# Fitting a minibinder to an EexN family lipoprotein

This site on an EexN family lipoprotein poses a mixed chemical problem: greasy and aromatic side chains, which favor burial, lie among charged ones, which need water or a partner. A 65-residue helical binder has to accommodate both. All structures and binding outcomes here are computed, not measured.

Target: MKRIFIATIAVSITLILSGCDEKNPREWYIEHHNEMIDKYTECLLDGTWDIKVCQNARDAIKHERNSPDVQKGLKEAYAKLDAKLSTQSIPDLNNVR

Starting binder: NKAAKKFYRKGMKELKKGKDKSTFRKIRKILASQLEEAEENGESPGEVLSAYREVVRIYAKLNSQ

Backbone model:
Amino acid sequence: MKRIFIATIAVSITLILSGCDEKNPREWYIEHHNEMIDKYTECLLDGTWDIKVCQNARDAIKHERNSPDVQKGLKEAYAKLDAKLSTQSIPDLNNVR
Amino acid sequence: NKAAKKFYRKGMKELKKGKDKSTFRKIRKILASQLEEAEENGESPGEVLSAYREVVRIYAKLNSQ
């Protein structure tokens, strides 16, 4: 029981300090290129650019874009978009929201 | 949004050249290029995608007639 109380307090303090209101801030993505590219790609395919986590990934990419792995990841993201669009019928593209 | 205006201009130019499968592929390549430019300029990719949808609407109308 004593250890449970200590762990609960420590976890609560950490969550309060972490800024949990902002999922994966820009600085986190700067240090996690694979996750940055994966999120950017998800946002690109879904078209959800007004979501904060998508903006954070974009801001991190702007900071890190001179890195070869980020440049490669962006090209792969645009290739995935191209593949998705190439399989859609033209009327369906007209109805994409 | 400068990238979206460039996309619209370049996409419409490709439509004037032809309206076959290679035309749509070329428009998609322009989309990728303009998305990259939008990110470099800090401009919204959503506006580029909106311009793409507009060009595609025109493409579809021309090919349905």

Each trial alters the working design, initially the starting binder. Changed residues belong to the binder, and the partners they touch belong to the target.

## Trial 1

Problem: F24 packs on target I90, A32 grazes Y78, and E36 rests against Y78. Do F24E, A32N and E36L weaken predicted binding, as a colleague suspects?

Solution: Yes, and they are dropped. E24 hydrogen-bonds to the I90 backbone and touches S89, N32 grazes Y78 and D82, and L36 keeps Y78. Placing a charge beside greasy I90 may cost more than the bond repays.

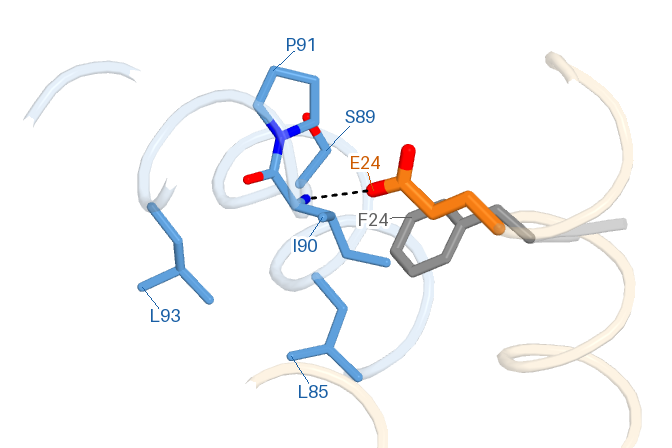
F24E near target S89 and I90, with the old side chain gray, the new orange and target residues blue. Only one of the repeated predictions is pictured each time, with dashes for its possible hydrogen bonds; the text goes by what most predictions agree on, which may be fewer bonds.

## Trial 2

Problem: F24 touches target I90, P45 sits against W49 and R58, and R53 has no steady partner. Would ordering F24W, P45Y and R53Y give a better binder?

Solution: No, a far worse one is predicted, with no reliable placement. The larger rings may crowd the interface.

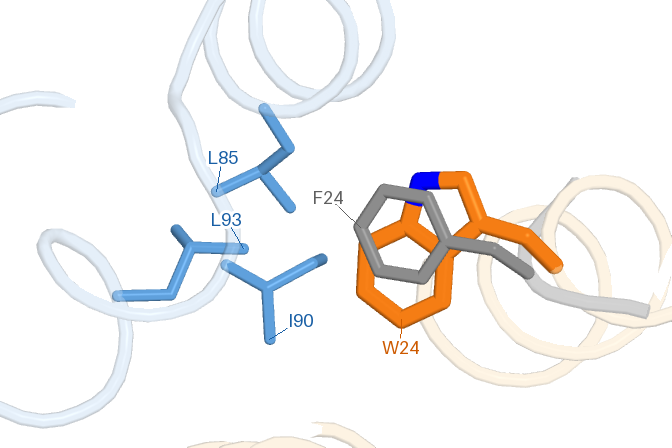
F24W overlaid on the earlier pose, near target L85, I90 and L93.

## Trial 3

Problem: E39 hydrogen-bonds to target Y40 and salt-bridges R58, E43's backbone also bonds to R58, and R53 is unpartnered. Does the E39Y, E43Q, R53K variant outperform the working design?

Solution: It is predicted to underperform badly, its position uncertain. Removing two acids near an arginine plausibly spoils the charge match.

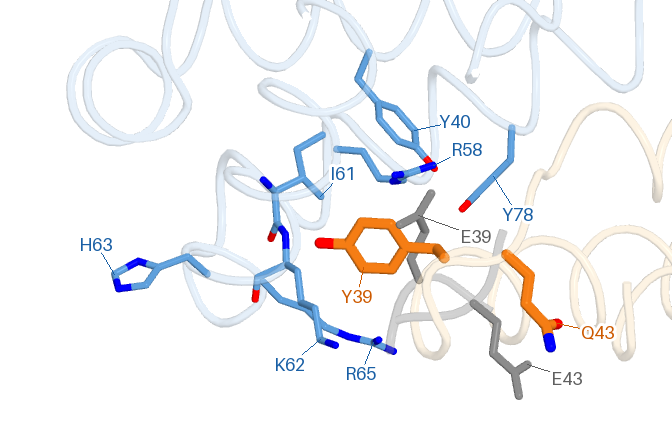
E39Y and E43Q near target Y40, R58 and R65.

## Trial 4

Problem: L35 packs on target Y78, P45 on W49 and R58, and Y52 on L85. What do L35Q, P45S and Y52D do to affinity?

Solution: They sharply reduce predicted affinity, leaving no dependable pose. Three packing residues become polar, probably making burial less favorable.

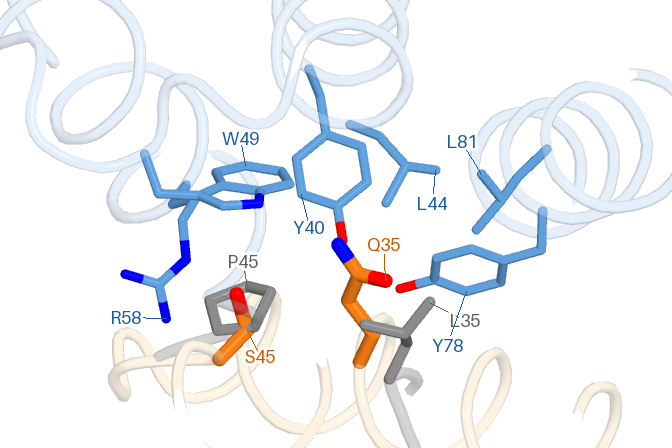
P45S and L35Q overlaid on the earlier pose, near target W49 and Y78.

## Trial 5

Problem: E40 contacts target R65, E43's backbone bonds to R58, and P45 meets W49 and R58. Is my colleague right that E40R, E43K and P45Q weaken binding?

Solution: Yes, greatly, in the prediction, and the docking is unresolved. Added positive charge near arginines or the lost proline could be responsible.

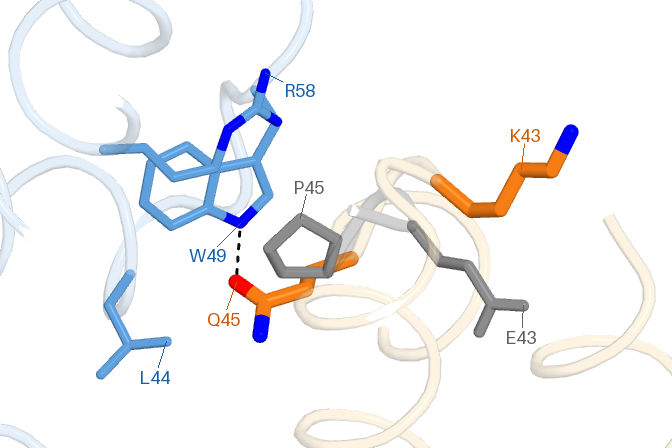
P45Q and E43K near target W49 and R58.

## Trial 6

Problem: R28 salt-bridges target D82, L35 touches Y78, and E39 pairs with R58. Would R28F, L35I and E39R buy a better binder?

Solution: No, the modelled binder is much worse and has no trustworthy pose. The changes remove the charges behind both salt bridges, a likely cause.

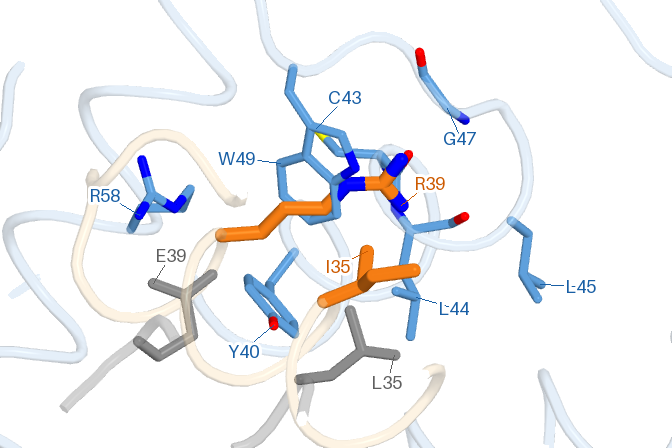
E39R and L35I overlaid on the earlier pose, near target Y40, L44 and R58.

## Trial 7

Problem: K19 lies in a loop, without steady target contact. Is it correct that K19V outperforms the working design?

Solution: Correct, as predicted, and K19V is carried forward. V19 also lacks a partner, but binder E36 gains a salt bridge with target K75. The effect appears indirect.

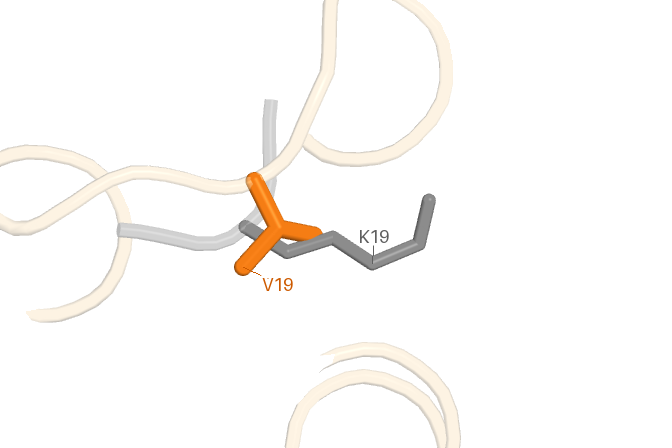
K19V, with no target residue close enough to draw.

## Trial 8

Problem: E40's backbone bonds to target R65, S44 brushes R58, and N63 is unpartnered. How do E40K, S44P and N63Q affect affinity?

Solution: Predicted affinity falls steeply, and no convincing pose emerges. Proline may constrain the loop between helices 2 and 3 unfavorably.

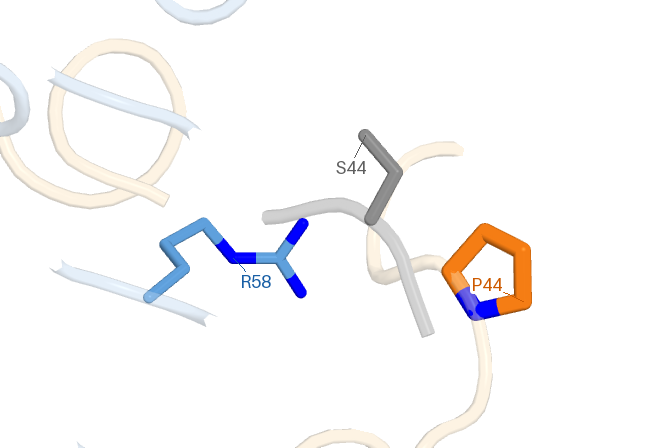
S44P overlaid on the earlier pose, near target R58.

## Trial 9

Problem: Y52 packs on target L85 and Y59 on I90, while R53 lacks a partner. Do Y52L, R53D and Y59F bind more poorly, as my colleague thinks?

Solution: Yes, far more poorly by prediction, with placement uncertain. Losing the ring at 52 or reversing the neighboring charge might explain it.

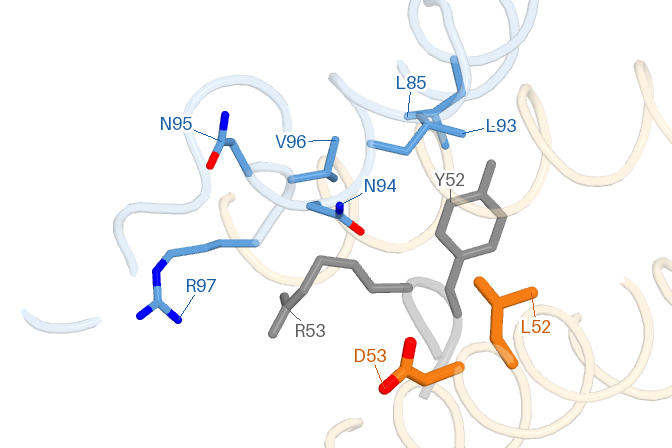
R53D and Y52L overlaid on the earlier pose, near target L85 and L93.

## Trial 10

Problem: F24 touches target I90; N1 and N63 make no steady contact. Would ordering N1S, F24H and N63Q improve the binder?

Solution: No, it is predicted to be about equivalent, so the working design stays. S1 and Q63 remain unpartnered, and H24 keeps I90, suggesting that a smaller, more polar ring suffices.

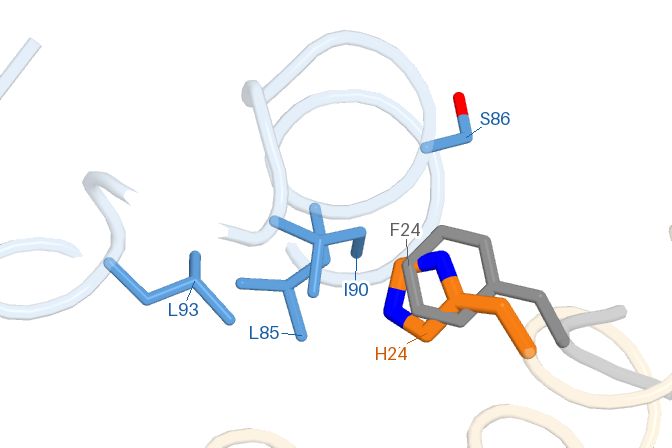
F24H near target I90 and L93.

## Trial 11

Problem: E36 pairs with target K75 and packs on Y78; R53 and R57 are unpartnered. Does the E36D, R53W, R57K variant come out ahead?

Solution: Predicted performance is on par, and it is not adopted. D36 keeps Y78 but bridges to R65 instead, W53 reaches L85 and Q88, and K57 stays free. Extra contact need not bring a gain.

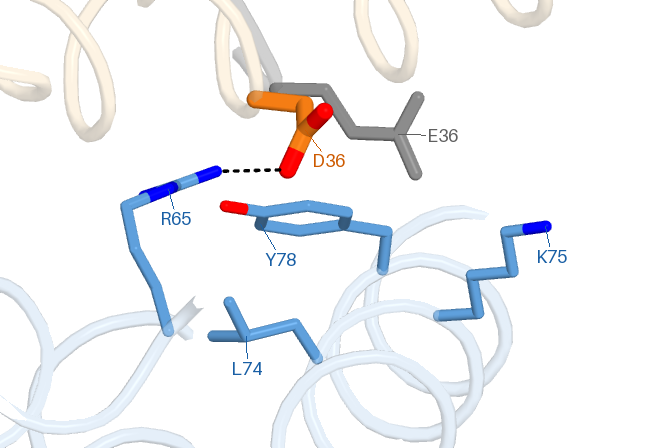
E36D near target R65, K75 and Y78.

## Trial 12

Problem: Y59 rests on target I90, while K2 and N63 lack partners. What do K2M, Y59F and N63Q do to affinity?

Solution: They raise predicted affinity and join the working design. F59 keeps I90, Q63 grazes it, and M2 stays unpartnered. Shedding the hydroxyl may suit this greasy spot, though no change is isolated.

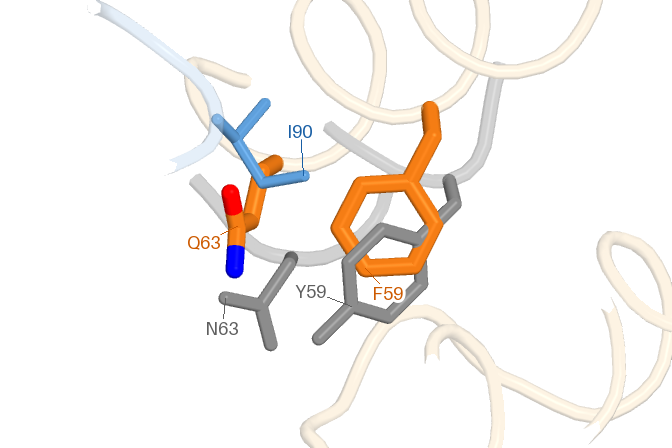
Y59F and N63Q beside target I90.

## Trial 13

Problem: R28 bridges to target D82 and packs on L85 and S86; E40 grazes R65, and Q63 grazes I90. My colleague expects R28Y, E40S and Q63L to weaken binding. Do they?

Solution: Yes, markedly in the model, which cannot place the binder reliably. Tyrosine cannot supply the charge that D82 probably favors.

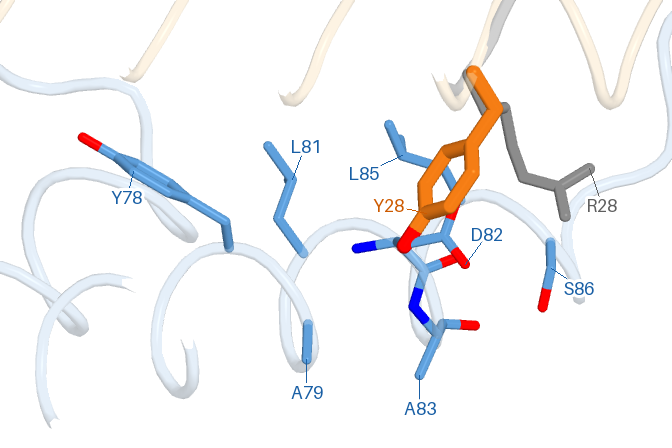
R28Y overlaid on the earlier pose, near target D82, L85 and S86.

## Trial 14

Problem: E36 pairs with target K75, E39 engages Y40, R58 and R65, and G46 brushes W49. Would E36D, E39P and G46K be an upgrade?

Solution: No, a far poorer binder is predicted, without a credible pose. E36D was tolerated earlier, so suspicion falls on lysine near W49 or on proline, which removes an acid and can disrupt helix 2.

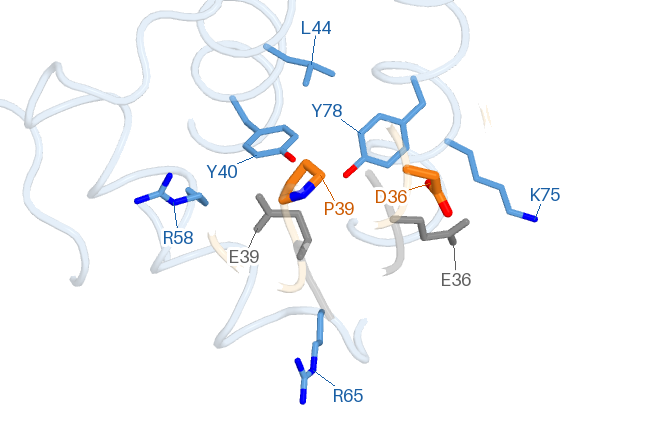
E39P and E36D near target Y40, R58 and K75.

## Trial 15

Problem: R28 pairs with target D82, L35 packs on Y78, and F59 on I90. Does the R28K, L35F, F59A variant beat the working design?

Solution: It falls far short in the prediction, its docking uncertain. Lysine preserves charge but not arginine's shape, phenylalanine adds bulk, and alanine removes packing surface; any could matter.

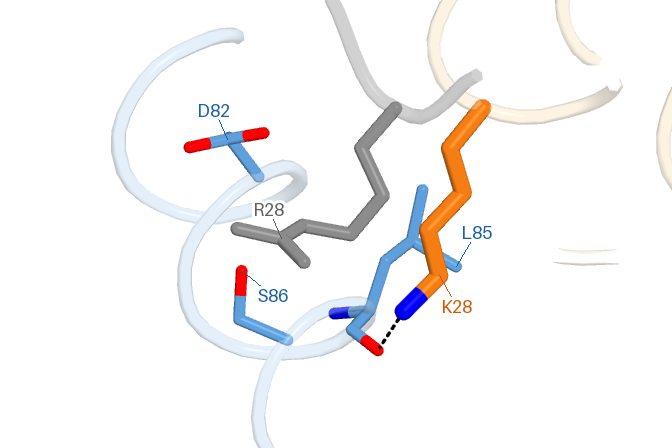
R28K near target D82, L85 and S86.

## Trial 16

Problem: S44 grazes target R58, G46 grazes W49, and A60 packs on I90. Where do S44P, G46A and A60K take affinity?

Solution: Far lower, by prediction. P44 and A46 keep their light contacts, but the binder shifts: K60 meets S89, F59 leaves I90, and E36 loses K75. A stiffened loop or oversized lysine may displace it.

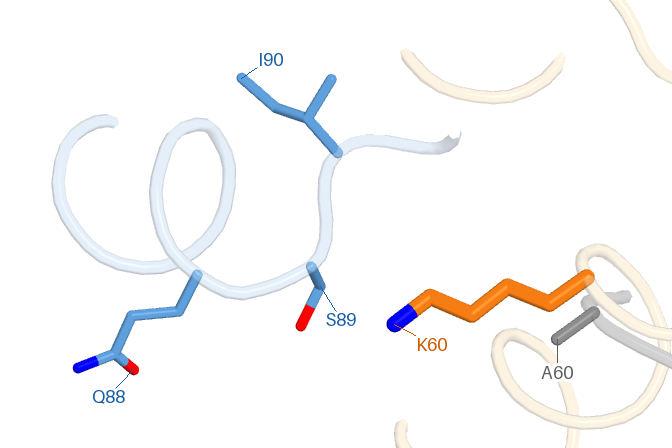
A60K near target S89 and I90.

## Trial 17

Problem: F24 packs on target I90, while A32 grazes Y78 and E40 grazes R65. Is my colleague right that F24H, A32I and E40K weaken binding?

Solution: No, predicted binding strengthens, and all three are kept. H24 touches I90 and L93, I32 packs on Y78 and D82, and K40 still grazes R65. Binder E39 trades its R58 bridge and Y40 packing for an R65 bridge and packing on I61 and L74, while E43 loses its R58 bond. Isoleucine plausibly fills spare room, but the credit cannot be divided.

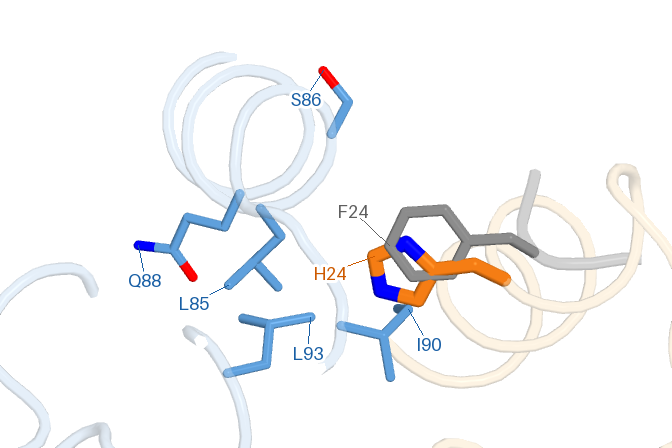
F24H near target I90 and L93.

## Trial 18

Problem: K40 grazes target R65, V56 packs on I90 and L93, and A60 on I90. Would ordering K40E, V56E and A60K give a better binder?

Solution: No, a worse one is predicted. E40 still grazes R65, E56 hydrogen-bonds to S89, and K60 has no steady partner. H24 loses I90, and E39 returns to Y40 and R58. Charged side chains probably suit the greasy patch poorly.

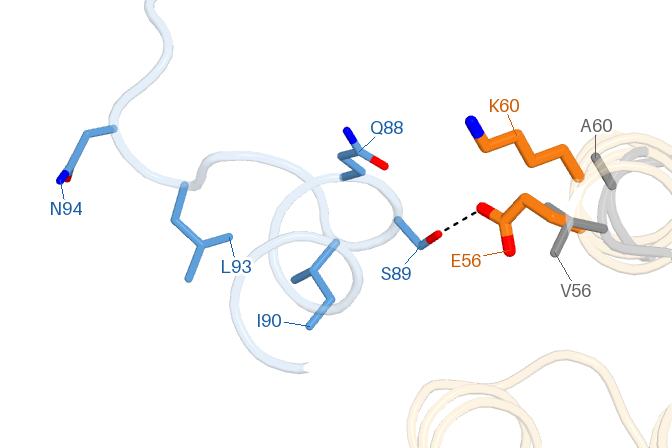
V56E and A60K near target S89, I90 and L93.

## What the target wants

The best design comes from trial 17 and carries K2M, K19V, F24H, A32I, E40K, Y59F and N63Q. It is predicted to bind far better than the start, with a confidently modelled interface.

Final binder: NMAAKKFYRKGMKELKKGVDKSTHRKIRKILISQLEEAEKNGESPGEVLSAYREVVRIFAKLQSQ

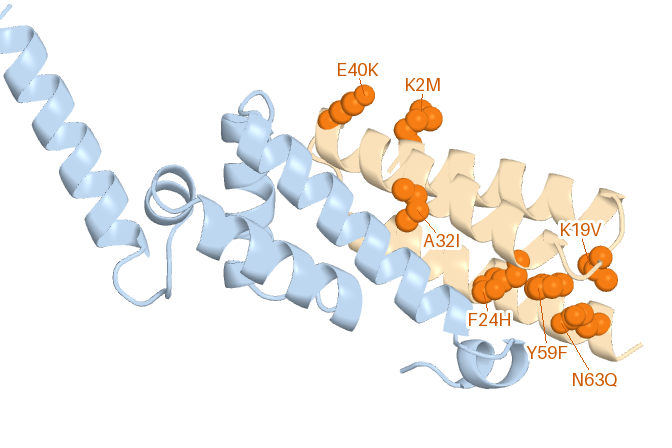
The final complex, target pale blue and binder pale orange, with side chains that differ from the start as orange spheres.

The predictions favor covering target I90 and L93 with rings at binder positions 24 and 59 and compact nonpolar residues at 56 and 60. Binder I32 and L35 supply aliphatic packing on target Y78, Y52 lays a ring on L85, and P45 fits against Y40, W49 and R58. Between these contacts, they favor matched charges: binder R28 with target D82, E36 with K75, and E39 with R65 or R58.

They disfavor charges against the I90 patch, proline at 39 or 44, and replacing R28, L35, E39, P45 or Y52. Each warning rests on combined changes, so the individual costs remain uncertain.